Designing a Minibinder for a DUF1643 Protein

A surface that mixes charged and nonpolar side chains poses a chemical problem: a binder must cover the nonpolar groups while replacing the hydrogen bonds that polar groups lose when water leaves. The target here, a DUF1643 domain-containing protein from Opitutaceae, presented arginines, prolines and exposed loops to an 85-residue minibinder. All structures and changes in binding came from computer predictions, and none was measured.

Target sequence: MENPCTFSPDRRHRYSLVHRWNPLFGDRLILWIGLNPSTADEQQLDPTLTRIRSFSQREGFDGFWMANLFALRTPYPKEMMADPDPVGPGNDASLLEAADRCERIVAAWGAGGDFQGRATAVAKLFAGRELWCLGTTQDGQPRHPLYVAAKAPLVRWLSPLQVQP

Starting binder: MKLNKDESMAVAELAVEEIGLTEEQFSEDQQEEMFEDGRDEDGFISLETFKEAFKNKLEALYDGDDEKLDEAVEILEKVIDFVGQ

The predicted pose of the binder on its target:
């Protein structure tokens, strides 16, 4: 089953991956924002997206839209942190499009999201929008789906990152 | 019992080796990510939180394969019991 993706021309950045399991009967999408894309592509999901699919199905959605704080494709966050352009020039526009196309926005980038102030920048980009999460780390970042129990609830995330001083 | 980052990485490496996970399945970077996701304000992760997070990762890896999951969890629990003595 194919997963429509948007890549940069050299495919070093993946801005979006959309996965649907109920296309004949519904089109309700949920947006998940992770840290950065790993190995999933048009042909396959990875373990993170498999977990995200389960959470999304539990909540009654018909598919998910996967986006990230950084669009650089690597399974290694430290490689992402060393790259000169981990965000990708099309990423903010893609994030805004995803937010307009999805009923719910879930922040799920983990403790590493404060790198280069990116979590703050994206939270501000989504000012006025309702955000959700699977819980927060000690420092208030939204938890990564791989490390959260399958029955953990989605909760409103009243992020301090969206509130200006 | 609580683990600092270096101890958490060492226990994770032991569990990965005993279960037989490859680098692609659970990299050193992901082991660090797991620690950072679960640590407290003082920089420690409890063995209970460590075990729960590792188990959740295994559930994602072995989705749909309950036999492999049960085997991996049993090994994880033995590693945790060994470390907790």
């Amino acid at each position: 089953m194919e997963n429509p993706c948007t890549f940069s021309p050299d495919r070093r950045h993946r801005y979006s991956l959309v996965h649907r399991w109920n296309p004949l009967f519904g089109d309700r999408l949920i947006l998940w924002i992770g840290l950065n894309p790993s190995t999933a592509d048009e042909q396959q999901l990875d373990p993170t997206l498999t977990r995200i699919r389960s959470f999304s199905q539990r909540e009654g959605f018909d598919g998910f839209w996967m986006a990230n704080l950084f669009a650089l494709r690597t399974p290694y966050p430290k490689e992402m942190m060393a790259d000169p352009d981990p965000v990708g020039p099309g990423n903010d526009a893609s994030l805004l499009e995803a937010a307009d196309r999805c009923e719910r926005i879930v922040a799920a980038w983990g403790a590493g999201g404060d790198f280069q102030g990116r979590a703050t920048a994206v939270a501000k980009l989504f000012a006025g929008r309702e955000l959700w999460c699977l819980g927060t780390t000690q420092d208030g970042q939204p938890r990564h789906p791989l490390y959260v129990a399958a029955k953990a609830p989605l909760v409103r995330w009243l992020s301090p990152l969206q509130v200006q001083p | 019992m609580k683990l600092n980052k270096d101890e958490s990485m060492a226990v994770a490496e032991l569990a990965v080796e005993e279960i037989g996970l490859t680098e692609e399945q659970f990299s050193e970077d992901q082991q660090e990510e797991m620690f950072e996701d679960g640590r407290d304000e003082d920089g420690f992760i409890s063995l209970e939180t460590f075990k729960e997070a590792f188990k959740n990762k295994l559930e994602a890896l072995y989705d749909g394969d309950d036999e492999k999951l049960d085997e991996a969890v049993e090994i994880l629990e033995k590693v945790i019991d060994f470390v907790g003595q």

Each design was made from, and compared with, the best so far, called the incumbent. Substitutions always refer to the binder.

1. The first design combined E36D in helix 2 with E41K and D63E in loops. On the target, E36 had grazed A111, E41 had rested against Q138, and D63 against T50. The modelled interface improved, and this design became the incumbent. E63 kept the T50 contact and gained a salt bridge to target R53, while D36 and K41 made only marginal contacts. Glutamate's longer reach may explain the gain, although no substitution was tested alone.

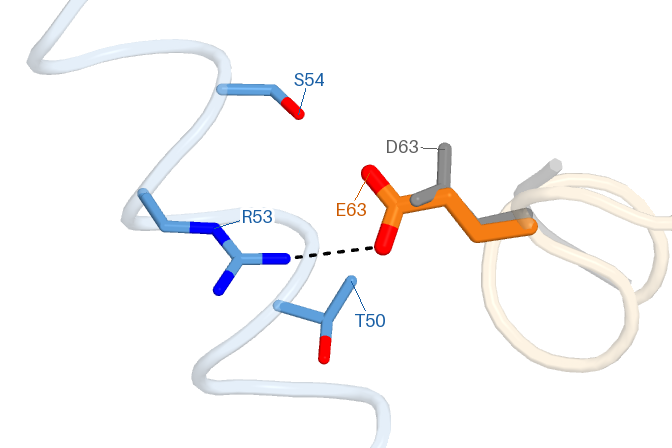
D63E beside target T50, R53 and S54, with the old side chain in gray, the new one in orange and target residues in blue. These views use one predicted model apiece and draw its polar contacts as dashes; the text follows the consensus of the predictions, so the two can differ.

2. E33F replaced a helix 2 glutamate that lay against target H144 and Y147 and hydrogen-bonded to the tyrosine. The substitution was computed to be strongly unfavorable. No reliable binding arrangement emerged, probably because phenylalanine added bulk and could not supply that hydrogen bond.

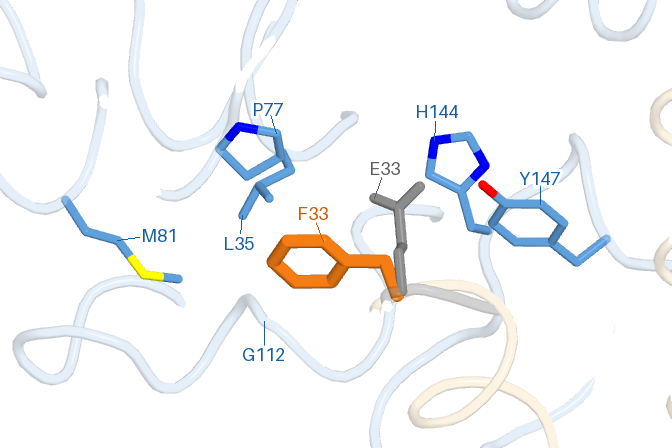
E33F with target P77, H144 and Y147.

3. E33D shortened the same glutamate, alongside the loop substitutions R39K and K41R. R39 had formed a salt bridge with target D139, and K41 had brushed Q138. The modelled interface deteriorated sharply, leaving the binder's position uncertain. Every charge was conserved, which suggested that reach or geometry mattered somewhere among the three.

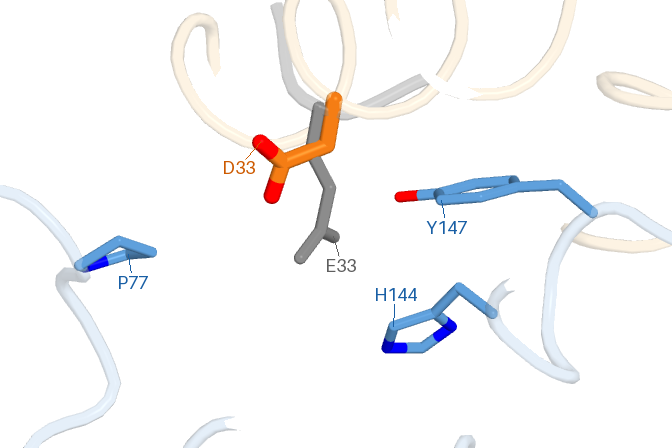
E33D with target P77, H144 and Y147.

4. E33S put a small hydroxyl side chain in place of the glutamate contacting target H144 and Y147. It was predicted to destabilize the complex greatly, and no dependable model resulted. Since small and large replacements both fared badly, the likely requirement was a hydrogen-bond acceptor with glutamate's reach.

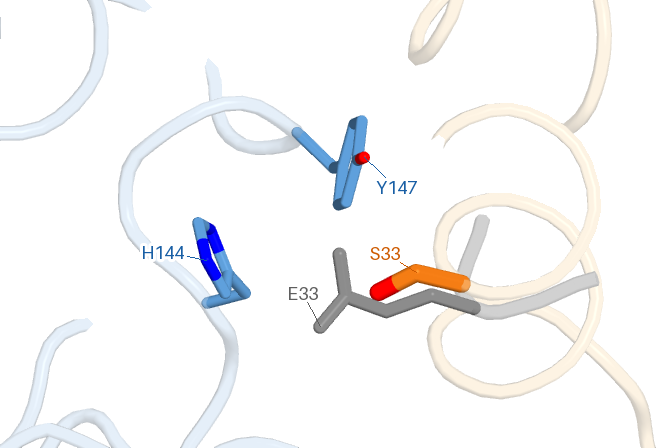
E33S with target H144 and Y147.

5. This design joined F26V in a loop, D37N in helix 2 and K57E in helix 3. F26 had skimmed target Y147. D37 had touched target R143 and Y147, forming a salt bridge to the arginine and a hydrogen bond to the H144 backbone. K57 had lain against target L146 and Y147, with a backbone hydrogen bond to L146. The set was expected to hurt badly, and the binder could not be placed with confidence. Neutralizing D37 was one plausible cause among three.

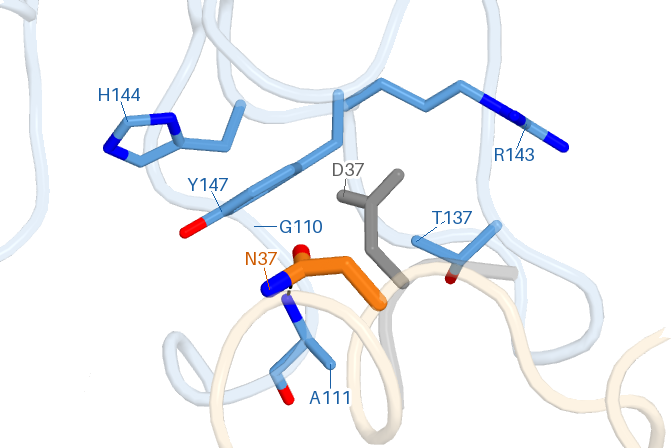
D37N with target R143, H144 and Y147.

6. F26V was next paired with D29Y in helix 2. Whereas F26 had only grazed target Y147, D29 had contacted target P77 and formed a salt bridge with K78. The pair was computed to be highly unfavorable. Without a trustworthy structure, crowding by tyrosine could not be distinguished from loss of the phenylalanine ring.

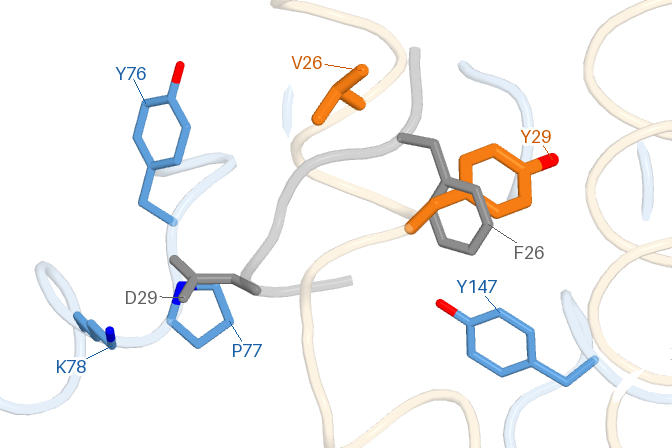
D29Y and F26V, overlaid on the earlier pose, with target Y76, P77, K78 and Y147.

7. M34L and D37T altered two helix 2 residues that touched target Y147, with D37 also bonding to target R143 and H144. The modelled interface deteriorated severely, and its geometry became uncertain. Threonine could not form the salt bridge and generally suits helices poorly, but either substitution might have been responsible.

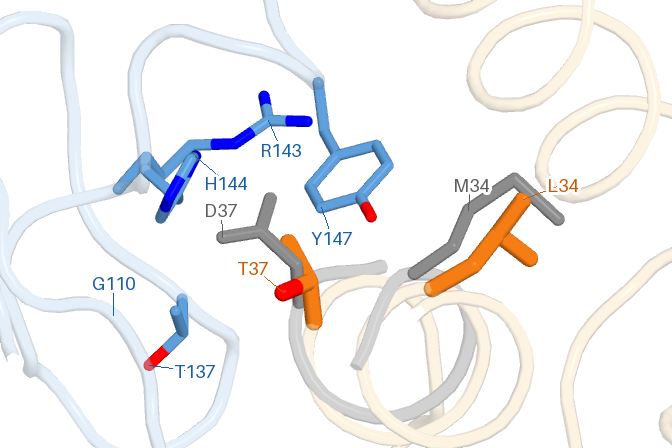
D37T and M34L with target R143, H144 and Y147.

8. M34L was then tested alone, replacing the methionine that rested on target Y147. A large destabilization of the complex was predicted, with no convincing placement of the binder. This substitution could therefore have accounted for design 7 by itself. Methionine's flexible, unbranched chain presumably fitted against the ring in a way that branched leucine could not.

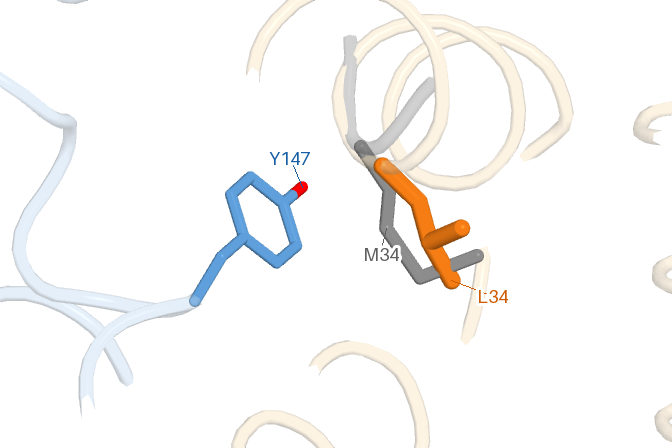
M34L, overlaid on the earlier pose, with target Y147.

9. E33K reversed the charge beside target H144 and Y147, while A60D replaced a helix 3 alanine touching target P47 and R51. Together they were expected to hurt considerably, and no reliable complex emerged. Lysine's inability to accept a hydrogen bond fitted the earlier pattern at position 33, so the effect of A60D remained unknown.

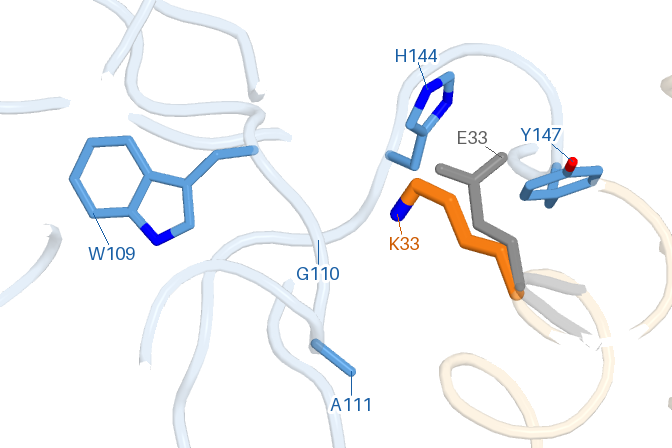
E33K, overlaid on the earlier pose, with target A111, H144 and Y147.

10. R39F was combined with N56F and E59K in helix 3. R39 and E59 had formed salt bridges with target D139 and R51, respectively. N56 had hydrogen-bonded to target R51 and the Y147 backbone while touching Y147 and V148. The combination was computed to be very unfavorable and gave no credible arrangement. None of the new side chains could reproduce those polar pairings, and K59 may have repelled target R51.

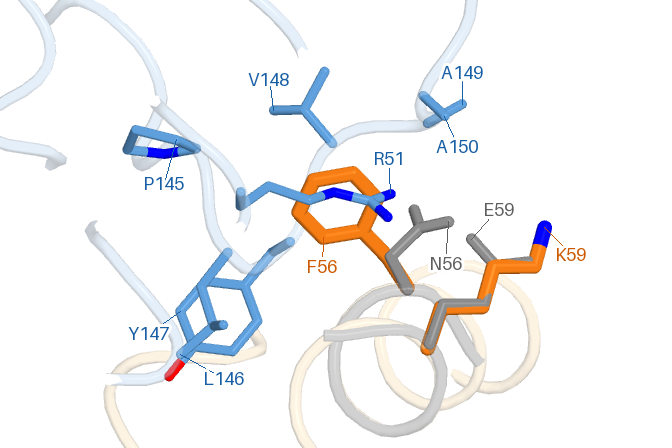
N56F and E59K, overlaid on the earlier pose, with target R51, Y147 and V148.

11. R39P and D40I changed neighboring loop residues, and E59D shortened an acid in helix 3. R39 and E59 had paired with target D139 and R51, while D40 had brushed Q138. The modelled interface deteriorated greatly, and its contacts could not be assigned. Proline may have distorted the loop besides removing a salt bridge, though its effect was not isolated.

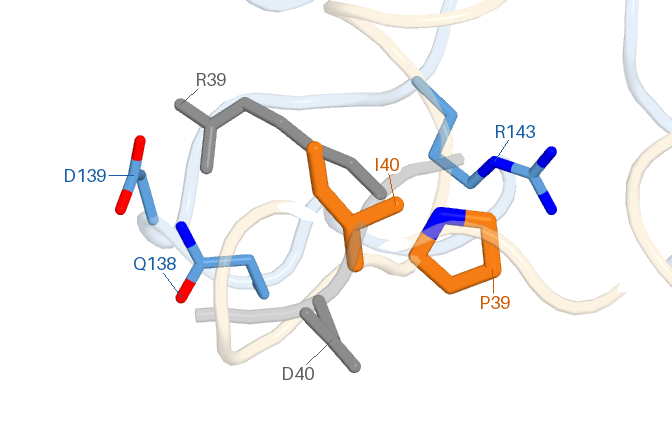
R39P and D40I, overlaid on the earlier pose, with target Q138, D139 and R143.

12. D29E lengthened the acid beside target P77 and K78, and D37T replaced the one bonded to target R143 and H144. The pair was predicted to destabilize the complex markedly, leaving no dependable structure. All three designs lacking D37 had now fared badly, which suggested a role for its charge, but each carried other substitutions.

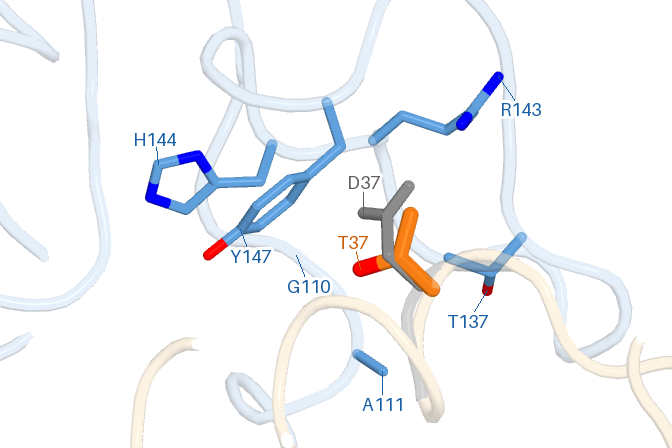
D37T, overlaid on the earlier pose, with target R143, H144 and Y147.

13. E33D returned with R39E and K57R. On the target, E33 had contacted H144 and Y147, R39 had paired with D139, and K57 had touched L146 and Y147. These substitutions were expected to hurt greatly, and the binding arrangement was again unresolved. A shortened acid at 33 and repulsion between E39 and target D139 were both plausible causes.

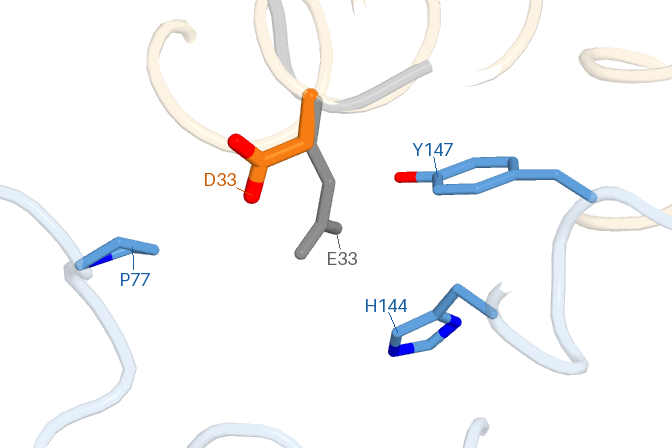
E33D with target P77, H144 and Y147.

14. E18K changed a helix 1 residue with no persistent target contact, and D29A trimmed the aspartate that touched target P77 and paired with K78. The modelled interface improved greatly, making this the incumbent. A29 kept the proline contact without the salt bridge, and K18 still made no lasting contact. Alanine may have stabilized helix 2 and suited the nonpolar proline ring, although E18K could have contributed indirectly.

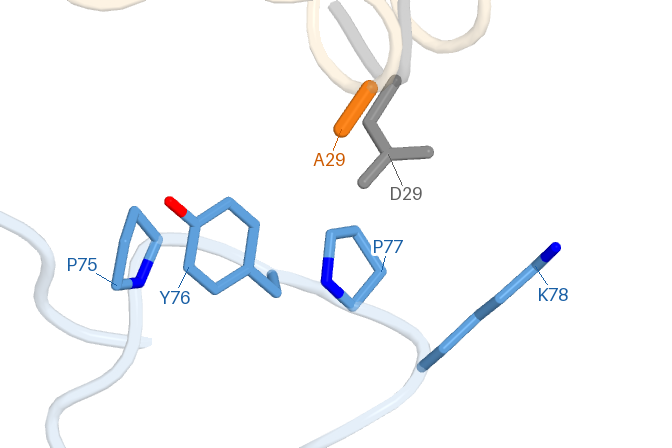
D29A with target P75, Y76, P77 and K78.

15. K57A shortened the helix 3 residue that, in this incumbent, touched target L146 and made a backbone hydrogen bond to it. The substitution was computed to be favorable and was kept. A57 preserved both interactions and also touched target Y147. Binder F26 now packed against that tyrosine and E33 gained a hydrogen bond to target H144, while N56 lost one to the target's V148 backbone. Removing the long side chain may have allowed a closer fit.

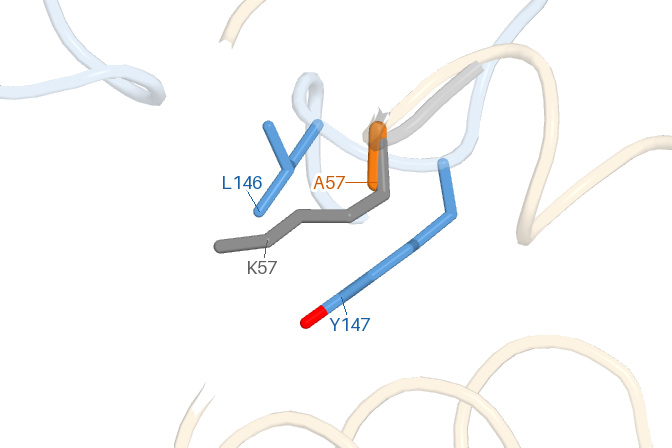
K57A with target L146 and Y147.

Design 15 was the best overall, carrying E18K, D29A, E36D, E41K, K57A and D63E. Its interface was modelled with confidence and predicted to be far more favorable than the starting one.

Final binder: MKLNKDESMAVAELAVEKIGLTEEQFSEAQQEEMFDDGRDKDGFISLETFKEAFKNALEALYEGDDEKLDEAVEILEKVIDFVGQ

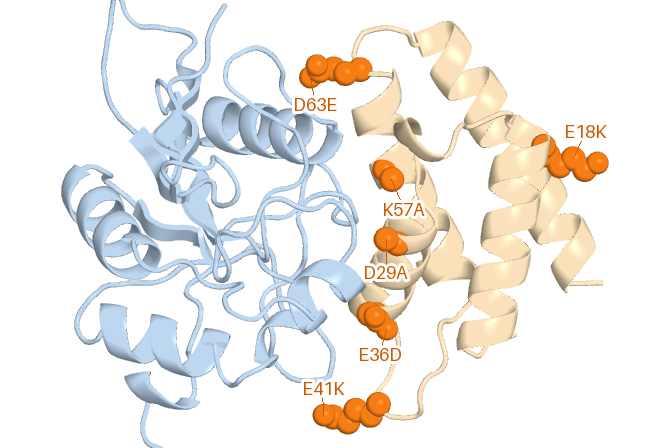
The final complex, with the target in pale blue, the binder in pale orange and side chains that differ from the start as orange spheres.

The predictions favored a binder that surrounded target Y147, using F26, Q30, E33, M34, D37, A53, N56 and A57. Single substitutions gave the clearest guidance: glutamate at 33 for hydrogen bonds to target H144 and Y147, flexible methionine at 34, and small alanine at 57. With less certainty, the models favored alanine at 29 against target P77 and asparagine at 56 for hydrogen bonding. They also supported complementary charges, with binder D37, E59 and E63 facing target R143, R51 and R53, and binder R39 and K41 facing target D139. The changes to avoid were replacing E33, introducing leucine at 34 and, more tentatively, disturbing the salt bridges at 37, 39 and 59.